Biochemist: The target is a PPM-type phosphatase domain-containing protein from Acidobacteriota, possibly just one domain of it. Where is the site?

Structural biologist: Along exposed strands and the helices and loops around them. All structures here are computed, and every binding verdict is a prediction from a modelled interface rather than a measurement.

Biochemist: The target sequence is: MASLFRNLNKLIFEASPSNRYATFFYGEYDPATRELHYVNGGHNPPMILRGAEWIHLGEGGPVVGLFGPAQYRQASIRLEKGDLLVGFTDGISEAMNAEDEEWGEDQLAALVERFRDLAARDLIPEIMAGADAFAAGAPQHDDMTVLIVRVTG

The starting 83-residue minibinder, our first template, is: MVEISARASRKNGESRSVTVDDLDGRLTIVLLADLDRDPSSVQYLILEFDNGDVVAFVVTDDGLVRVATRRANRIIDLLREHR

In silico complex, binder last:
């Protein structure tokens, strides 16, 4: 997995102008072991709500394609029944109100805690409504992407 | 087993979503955001399932695509080629 990111970093860097790069999270979940193997290349860390704590999936390396040589490390986490994974892009955490204040990851986390008992399909509308409510009816600033994965068994 | 839900939403209010209530299989997750300084960002959420099916949300100026686009397929091919 780490060599995958090293190769992708090299390919993107060589194929792109020097000012083009990407945030990149890659994860493989194995249901037999409940292990998530991942590399985070400068993306907003996916967050896992487990009981009363938040676990951030931030291990890996730099944004992809920015520098020719880059080092990446694979991480693993064994998931537990009831774990709630939240993956997202900047458009979610950077939702802005009329005062140009960002919603932020802390308010996203607080909303997820509030609605943690909802099915994943019902939690997503609450996240989107929370971002919209913070914007106070202003147009969405950026495109928004969110992923919810709950371990059920 | 996992339950999965994902949504992508555009500035214009257009949205697409997917829900899988009971996945008992492998799951590959890709989250990517292009950081280039062009006036539009490109965001990807790619889910690859154990049967090789791909659900891809690619948010561009042209719209949301739930099923794998040429760009999402290219990313998946690069990932598979360089594993």
């Amino acid at each position: 997995m780490a060599s995958l990111f090293r190769n992708l970093n090299k390919l993107i860097f060589e194929a792109s102008p020097s000012n083009r790069y990407a945030t990149f999270f890659y994860g493989e979940y194995d249901p037999a072991t409940r292990e998530l193997h991942y590399v985070n290349g400068g993306h907003n860390p996916p967050m896992i709500l487990r009981g009363a704590e938040w676990i951030h999936l931030g291990e890996g390396g730099p944004v992809v394609g920015l520098f020719g040589p880059a080092q990446y490390r694979q991480a693993s986490i064994r998931l537990e029944k009831g774990d709630l994974l939240v993956g997202f892009t900047d458009g979610i955490s950077e939702a802005m109100n009329a005062e140009d204040e960002e919603w932020g990851e802390d308010q996203l986390a607080a909303l997820v805690e509030r609605f943690r008992d909802l099915a994943a399909r019902d939690l997503i509308p609450e996240i989107m409504a929370g971002a919209d409510a913070f914007a106070a009816g202003a147009p969405q600033h950026d495109d928004m992407t969110v992923l919810i994965v709950r371990v059920t068994g | 087993m996992v339950e999965i839900s994902a949504r992508a939403s555009r500035k214009n209010g257009e949205s697409r979503s997917v829900t899988v209530d009971d996945l008992d299989g492998r799951l590959t997750i890709v989250l990517l955001a292009d950081l280039d300084r062009d006036p539009s960002s490109v965001q990807y959420l790619i889910l690859e399932f154990d049967n090789g099916d791909v659900v891809a949300f690619v948010v561009t100026d042209d719209g949301l695509v739930r099923v794998a686009t040429r760009r999402a397929n290219r990313i998946i091919d690069l990932l598979r080629e360089h594993r």

How does it sit?

Structural biologist: Its first strand pairs with target Met144 to Gly153, and its third with target Tyr21 to Tyr29. Replacements are always in the binder.

Biochemist: Take R7W. Arg7 lies against target Ile124 and Met128 and pairs with the Val146 backbone.

Structural biologist: Predicted affinity is essentially unchanged, so the template stays. Trp7 keeps those contacts and also rests on Val146, while binder Ala6 loses target Leu147. Either large side chain apparently covers this greasy patch.

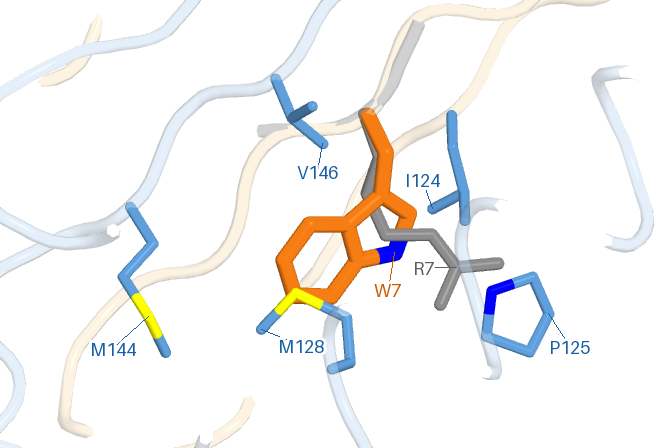
R7W near target Ile124, Met128 and Val146, with the old side chain gray, the new orange and target residues blue. The close-ups each come from a single predicted structure, whose polar contacts are dashed; the text goes by what most predictions agree on, which may be fewer bonds.

Biochemist: What about G25K with I29Y? Loop residue Gly25 grazes target Tyr29 and Pro31. Binder Ile29 contacts target Phe25 and Leu147 and pairs with Gly27.

Structural biologist: This mutant is expected to reduce affinity sharply. Lys25 finds no lasting partner, and the new tyrosine meets target Tyr26 instead, without the backbone pairing. It may be too bulky there, though the lysine could share the blame.

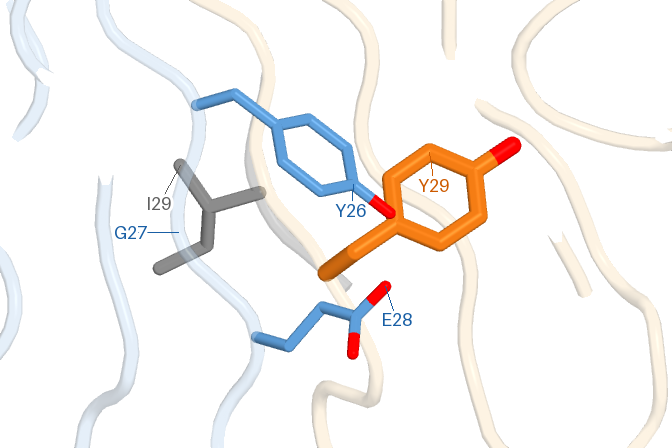
I29Y near target Tyr26, Gly27 and Glu28, with the old binder laid onto the new pose.

Biochemist: And L35H? Leu35, just past the third strand, pairs with target Tyr21 and leans on Tyr21 and Thr23.

Structural biologist: It is expected to enhance affinity and becomes the template. His35 keeps both Tyr21 interactions but leaves Thr23. A polar ring may suit this loop, though the contacts don't explain the gain.

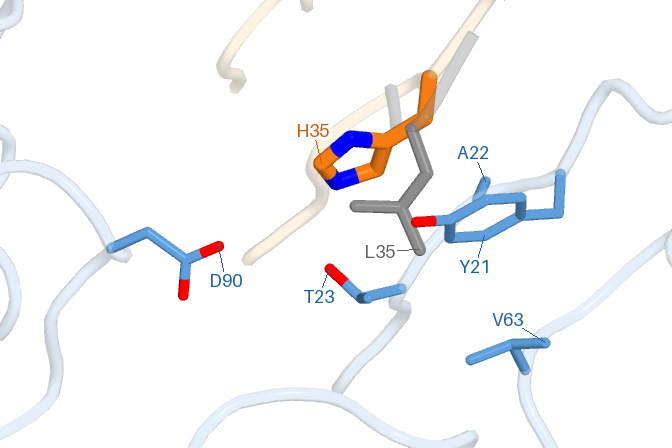
L35H beside target Tyr21, Ala22 and Thr23.

Biochemist: Now K11E with D34K. Lys11 touches target Gln140 and His141 and hydrogen-bonds to Asp143 through its backbone. Asp34 forms a salt bridge with target Arg20.

Structural biologist: Little change in affinity is predicted, and neither is kept. Glu11 retains only His141, and Lys34 merely brushes target Tyr21 and Ala22. The salt bridge seems dispensable, unless the replacements offset each other.

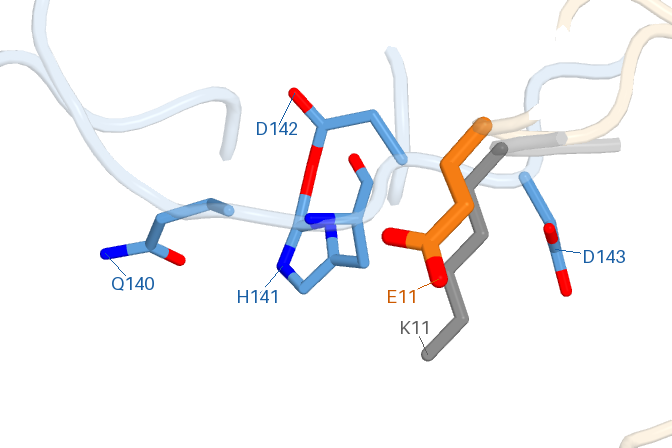
K11E beside the target loop from Gln140 to Asp143.

Biochemist: What does L27E do? Leu27, in the third strand, pairs with the backbone of target Tyr29.

Structural biologist: It is expected to reduce affinity greatly. The pairing survives, but surrounding salt bridges switch partners and binder Ile29 loses target Phe25. A charge near hydrophobic target Val149 probably sits poorly.

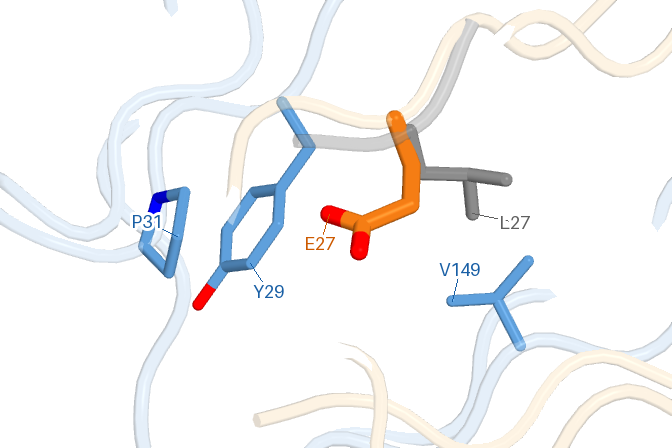
L27E near target Tyr29, Pro31 and Val149.

Biochemist: And M1D? Met1 bonds through its backbone to target Thr152 and Gly153.

Structural biologist: Affinity is expected to hold steady, as does the template. Asp1 makes the same bonds, which need no particular side chain.

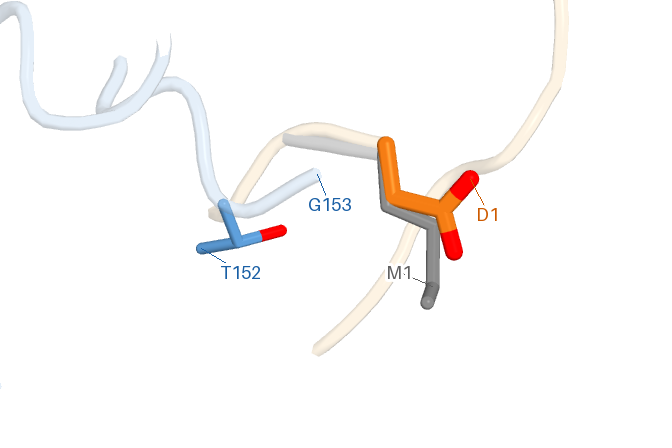
M1D beside target Thr152 and Gly153.

Biochemist: Consider A6K. Ala6, in the first strand, rests on target Leu147.

Structural biologist: This is expected to reduce affinity severely. The mutant has no reliable modelled placement, so its contacts are unknown. Presumably a long, charged chain cannot fit where a methyl group meets leucine.

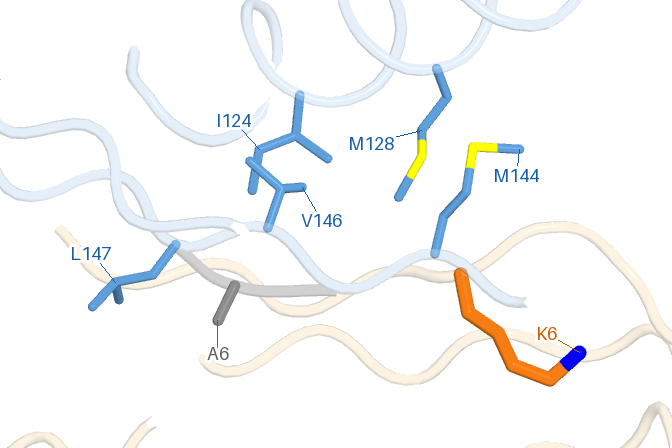
A6K near target Val146 and Leu147, with the mutant laid onto the earlier design's pose.

Biochemist: How about L47A with R71M? Leu47, in the fourth strand, also contacts target Leu147. Helix residue Arg71 sits near the like-charged target Arg20.

Structural biologist: Together they are expected to reduce affinity heavily. Neither new residue holds a target contact. Stripping hydrophobic cover from Leu147 is the likelier cause, though the pair leaves that unproven.

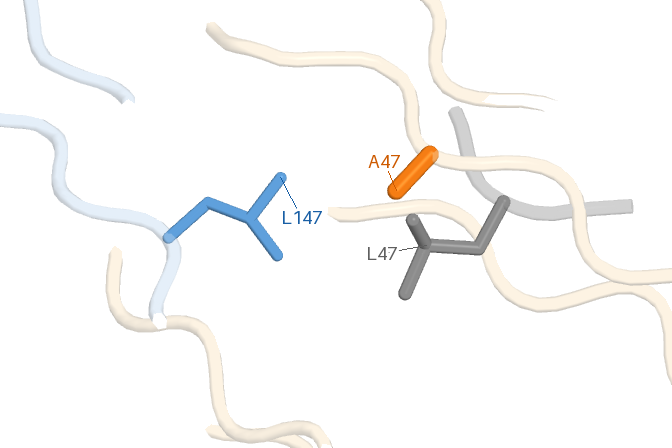
L47A near target Leu147.

Biochemist: Take Q43N with R71K. Gln43, in the fourth strand, hydrogen-bonds to target Thr89, Thr145 and the Asp143 backbone. Arg71 again neighbours target Arg20.

Structural biologist: Predicted affinity is about level, so the template stands. The shorter Asn43 only skims Thr89, and Lys71 has no stable partner. Those hydrogen bonds may add little over bonds to water.

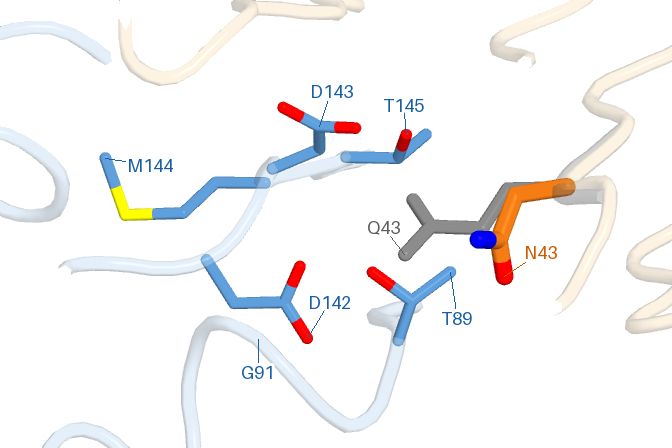
Q43N near target Thr89, Asp143 and Thr145.

Biochemist: What about R71Q alone, removing that positive charge near target Arg20?

Structural biologist: No real shift in affinity is expected, and Arg71 stays. Gln71 makes no lasting target contact, so any repulsion was probably minor.

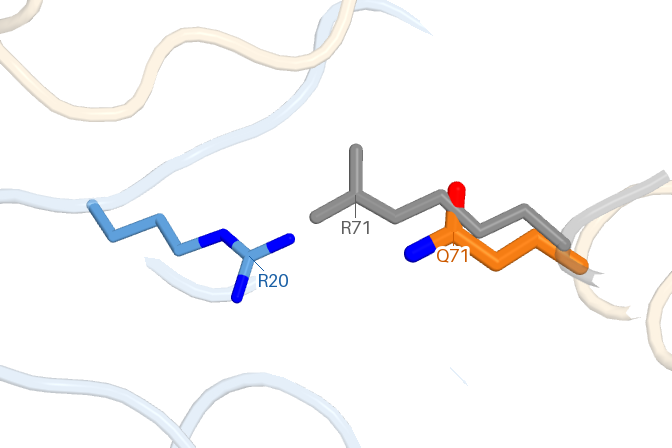
R71Q near target Arg20.

Biochemist: And L45F? Leu45, in the fourth strand, sits against target Thr145 and Leu147.

Structural biologist: That replacement is expected to reduce affinity. Phe45 keeps Thr145, but both it and binder Leu47 lose Leu147. The rigid ring seems to disrupt a close aliphatic fit.

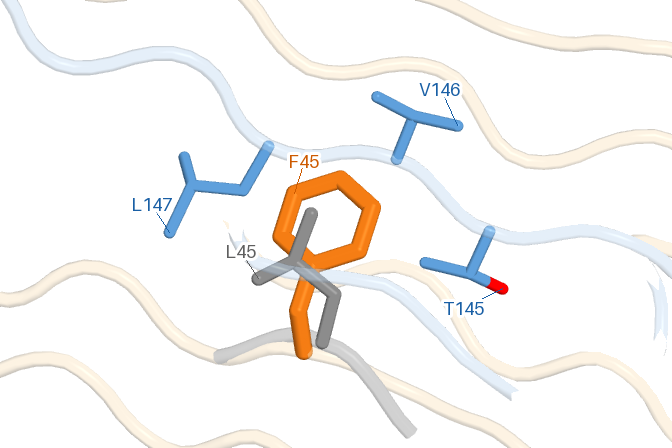
L45F near target Thr145, Val146 and Leu147.

Biochemist: What of M1T, where the methionine's backbone holds target Thr152 and Gly153?

Structural biologist: Predicted affinity hardly moves, and Met1 remains. Thr1 adds side-chain hydrogen bonds to both residues, but at a chain end water probably competes for them.

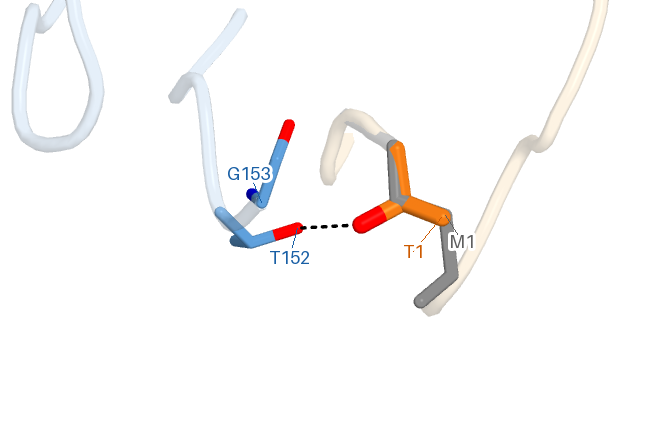
M1T beside target Thr152 and Gly153.

Biochemist: Now V2N with T28W. Val2 nestles among target Tyr29, Val149, Arg150 and Val151, while Thr28 touches target Tyr26.

Structural biologist: The pair is expected to reduce affinity. Asn2 hydrogen-bonds to Tyr29 but leaves the other residues, and Trp28 keeps Tyr26 while reaching target Glu28. Lost nonpolar packing at position 2 is a plausible cause, as is the tryptophan's bulk.

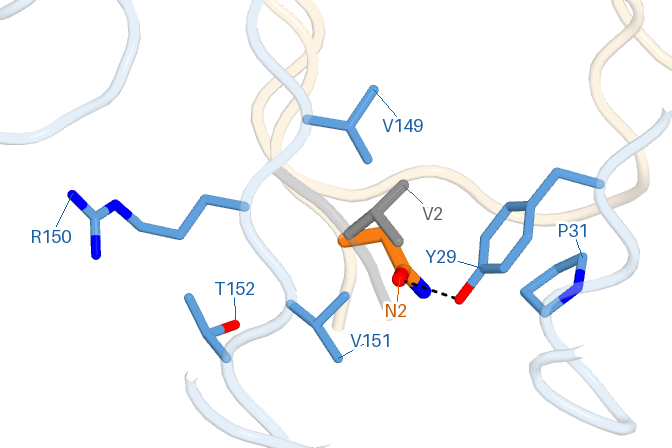
V2N among target Tyr29, Val149, Arg150 and Val151.

Biochemist: And E3K with R10Y? Glu3 contacts target Ala119, hydrogen-bonds to Ala120, and holds Arg150 by backbone pairing and a salt bridge. Arg10 lies against target Asp143.

Structural biologist: This mutant is expected to reduce affinity. Lys3 keeps the pairing and touches target Thr152, but loses the salt bridge and the alanines. Tyr10 still meets Asp143. That points toward the charge reversal, without isolating it.

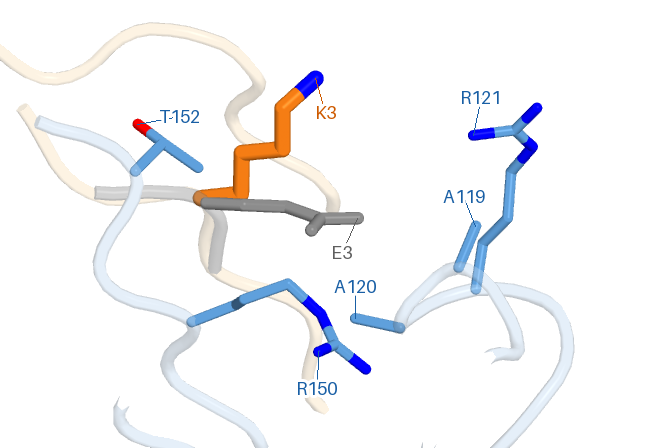
E3K near target Ala119, Ala120, Arg150 and Thr152.

Biochemist: Consider R71N with H82N, both in the helix. Arg71 is near target Arg20, and His82 touches target Leu4 and hydrogen-bonds to Asn7.

Structural biologist: Affinity is predicted to be much the same, leaving the template in place. Neither asparagine holds on to the target, suggesting these contacts are peripheral.

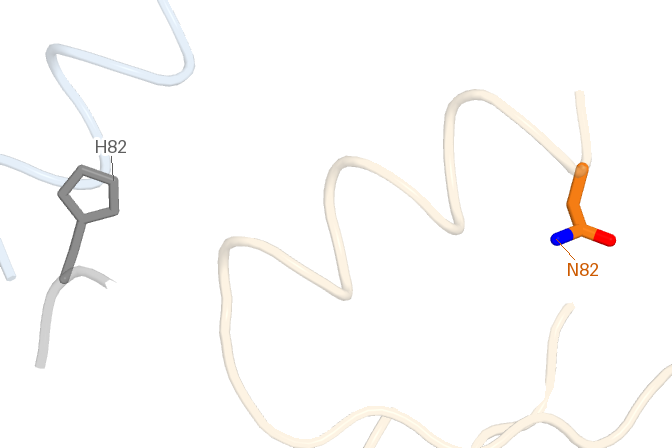
H82N, with the old binder laid onto the new pose and no target residue close enough to draw.

Biochemist: What does S5W do? Ser5 touches target Ala120 and pairs with Ile148.

Structural biologist: It is expected to reduce affinity. Trp5 adds target Arg121 and Ile124, but binder Glu3 loses Ala119 and binder Thr19 loses Arg121. The large ring probably crowds out its neighbours.

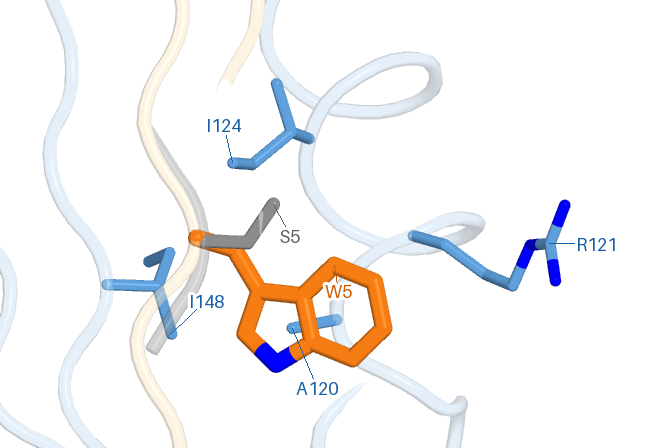
S5W near target Ala120, Arg121, Ile124 and Ile148.

Biochemist: How about K11R with A33V? Lys11 contacts target Gln140, His141 and Asp143. Ala33, in the third strand, pairs with target Thr23.

Structural biologist: The combination is expected to enhance affinity, and both enter the template. Arg11 additionally reaches target Asp142, and Val33 keeps its pairing while meeting target Thr89. Arginine may suit the acidic loop and valine may fill a gap, but their contributions can't be separated.

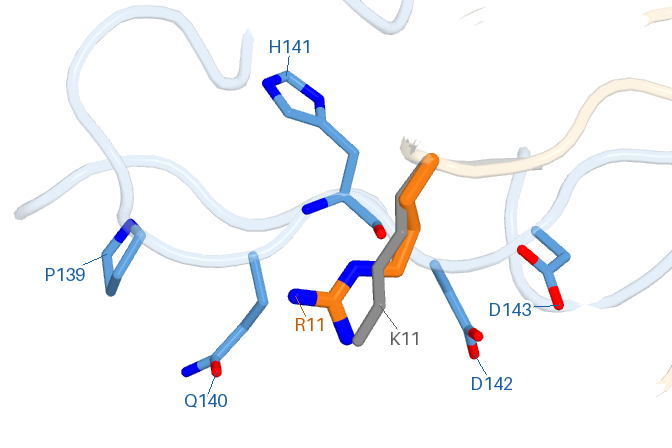
K11R beside target Gln140, His141, Asp142 and Asp143.

Biochemist: And H82N alone? In this template His82 has no stable target contact.

Structural biologist: Expected affinity is effectively unaltered, so His82 stays. Asn82 touches target Leu4 and hydrogen-bonds to Asn7, but contacts here seem to come and go without consequence.

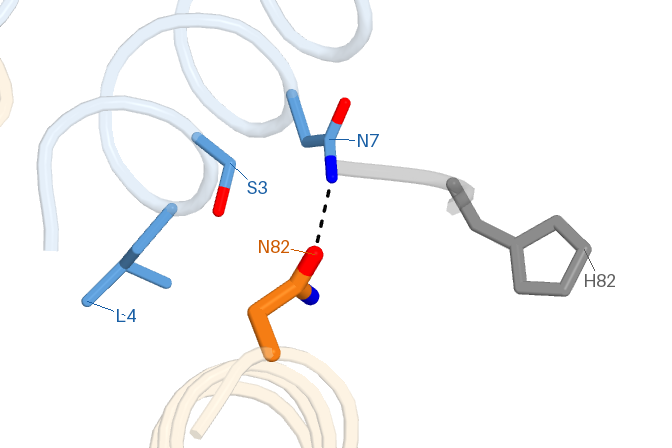
H82N near target Ser3, Leu4 and Asn7, with the old binder laid onto the new pose.

Biochemist: Which design comes out best overall?

Structural biologist: The one carrying L35H, K11R and A33V. It is expected to enhance affinity greatly over the start, and its interface is confidently modelled.

Its sequence is: MVEISARASRRNGESRSVTVDDLDGRLTIVLLVDHDRDPSSVQYLILEFDNGDVVAFVVTDDGLVRVATRRANRIIDLLREHR

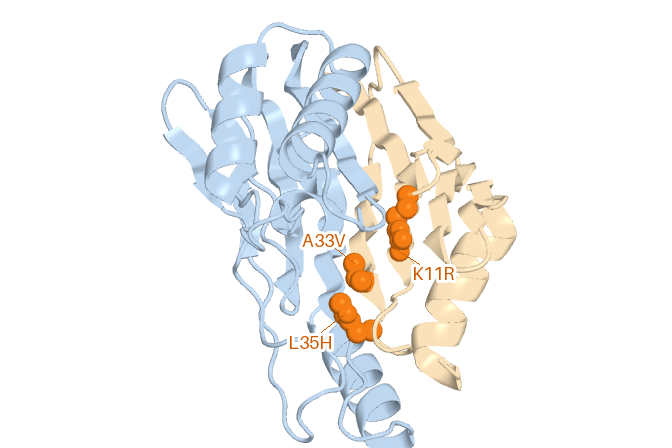
The final complex, with the target pale blue, the binder pale orange and side chains differing from the start as orange spheres.

Biochemist: So what does this target want from a binder?

Structural biologist: The predictions favor two paired strands enclosing a snug hydrophobic centre. Binder Ala6, Ile29, Leu45 and Leu47 gather around target Leu147, with Leu27 and Val2 toward target Tyr29 and Val149. These positions appear to need small or aliphatic side chains. Avoid charge at 6 and 27, an aromatic ring at 45 and tryptophan at 5. Paired replacements also caution against enlarging Ile29, shortening Leu47, making Val2 polar or reversing the charge of Glu3 opposite target Arg150.

At the rim, the predictions favor His35 against target Tyr21, and Arg11 at the target's acidic loop together with Val33 by target Thr89. Binder positions 1, 7, 43, 71 and 82 look more forgiving, and extra hydrogen bonds at the binder's ends bring no predicted gain.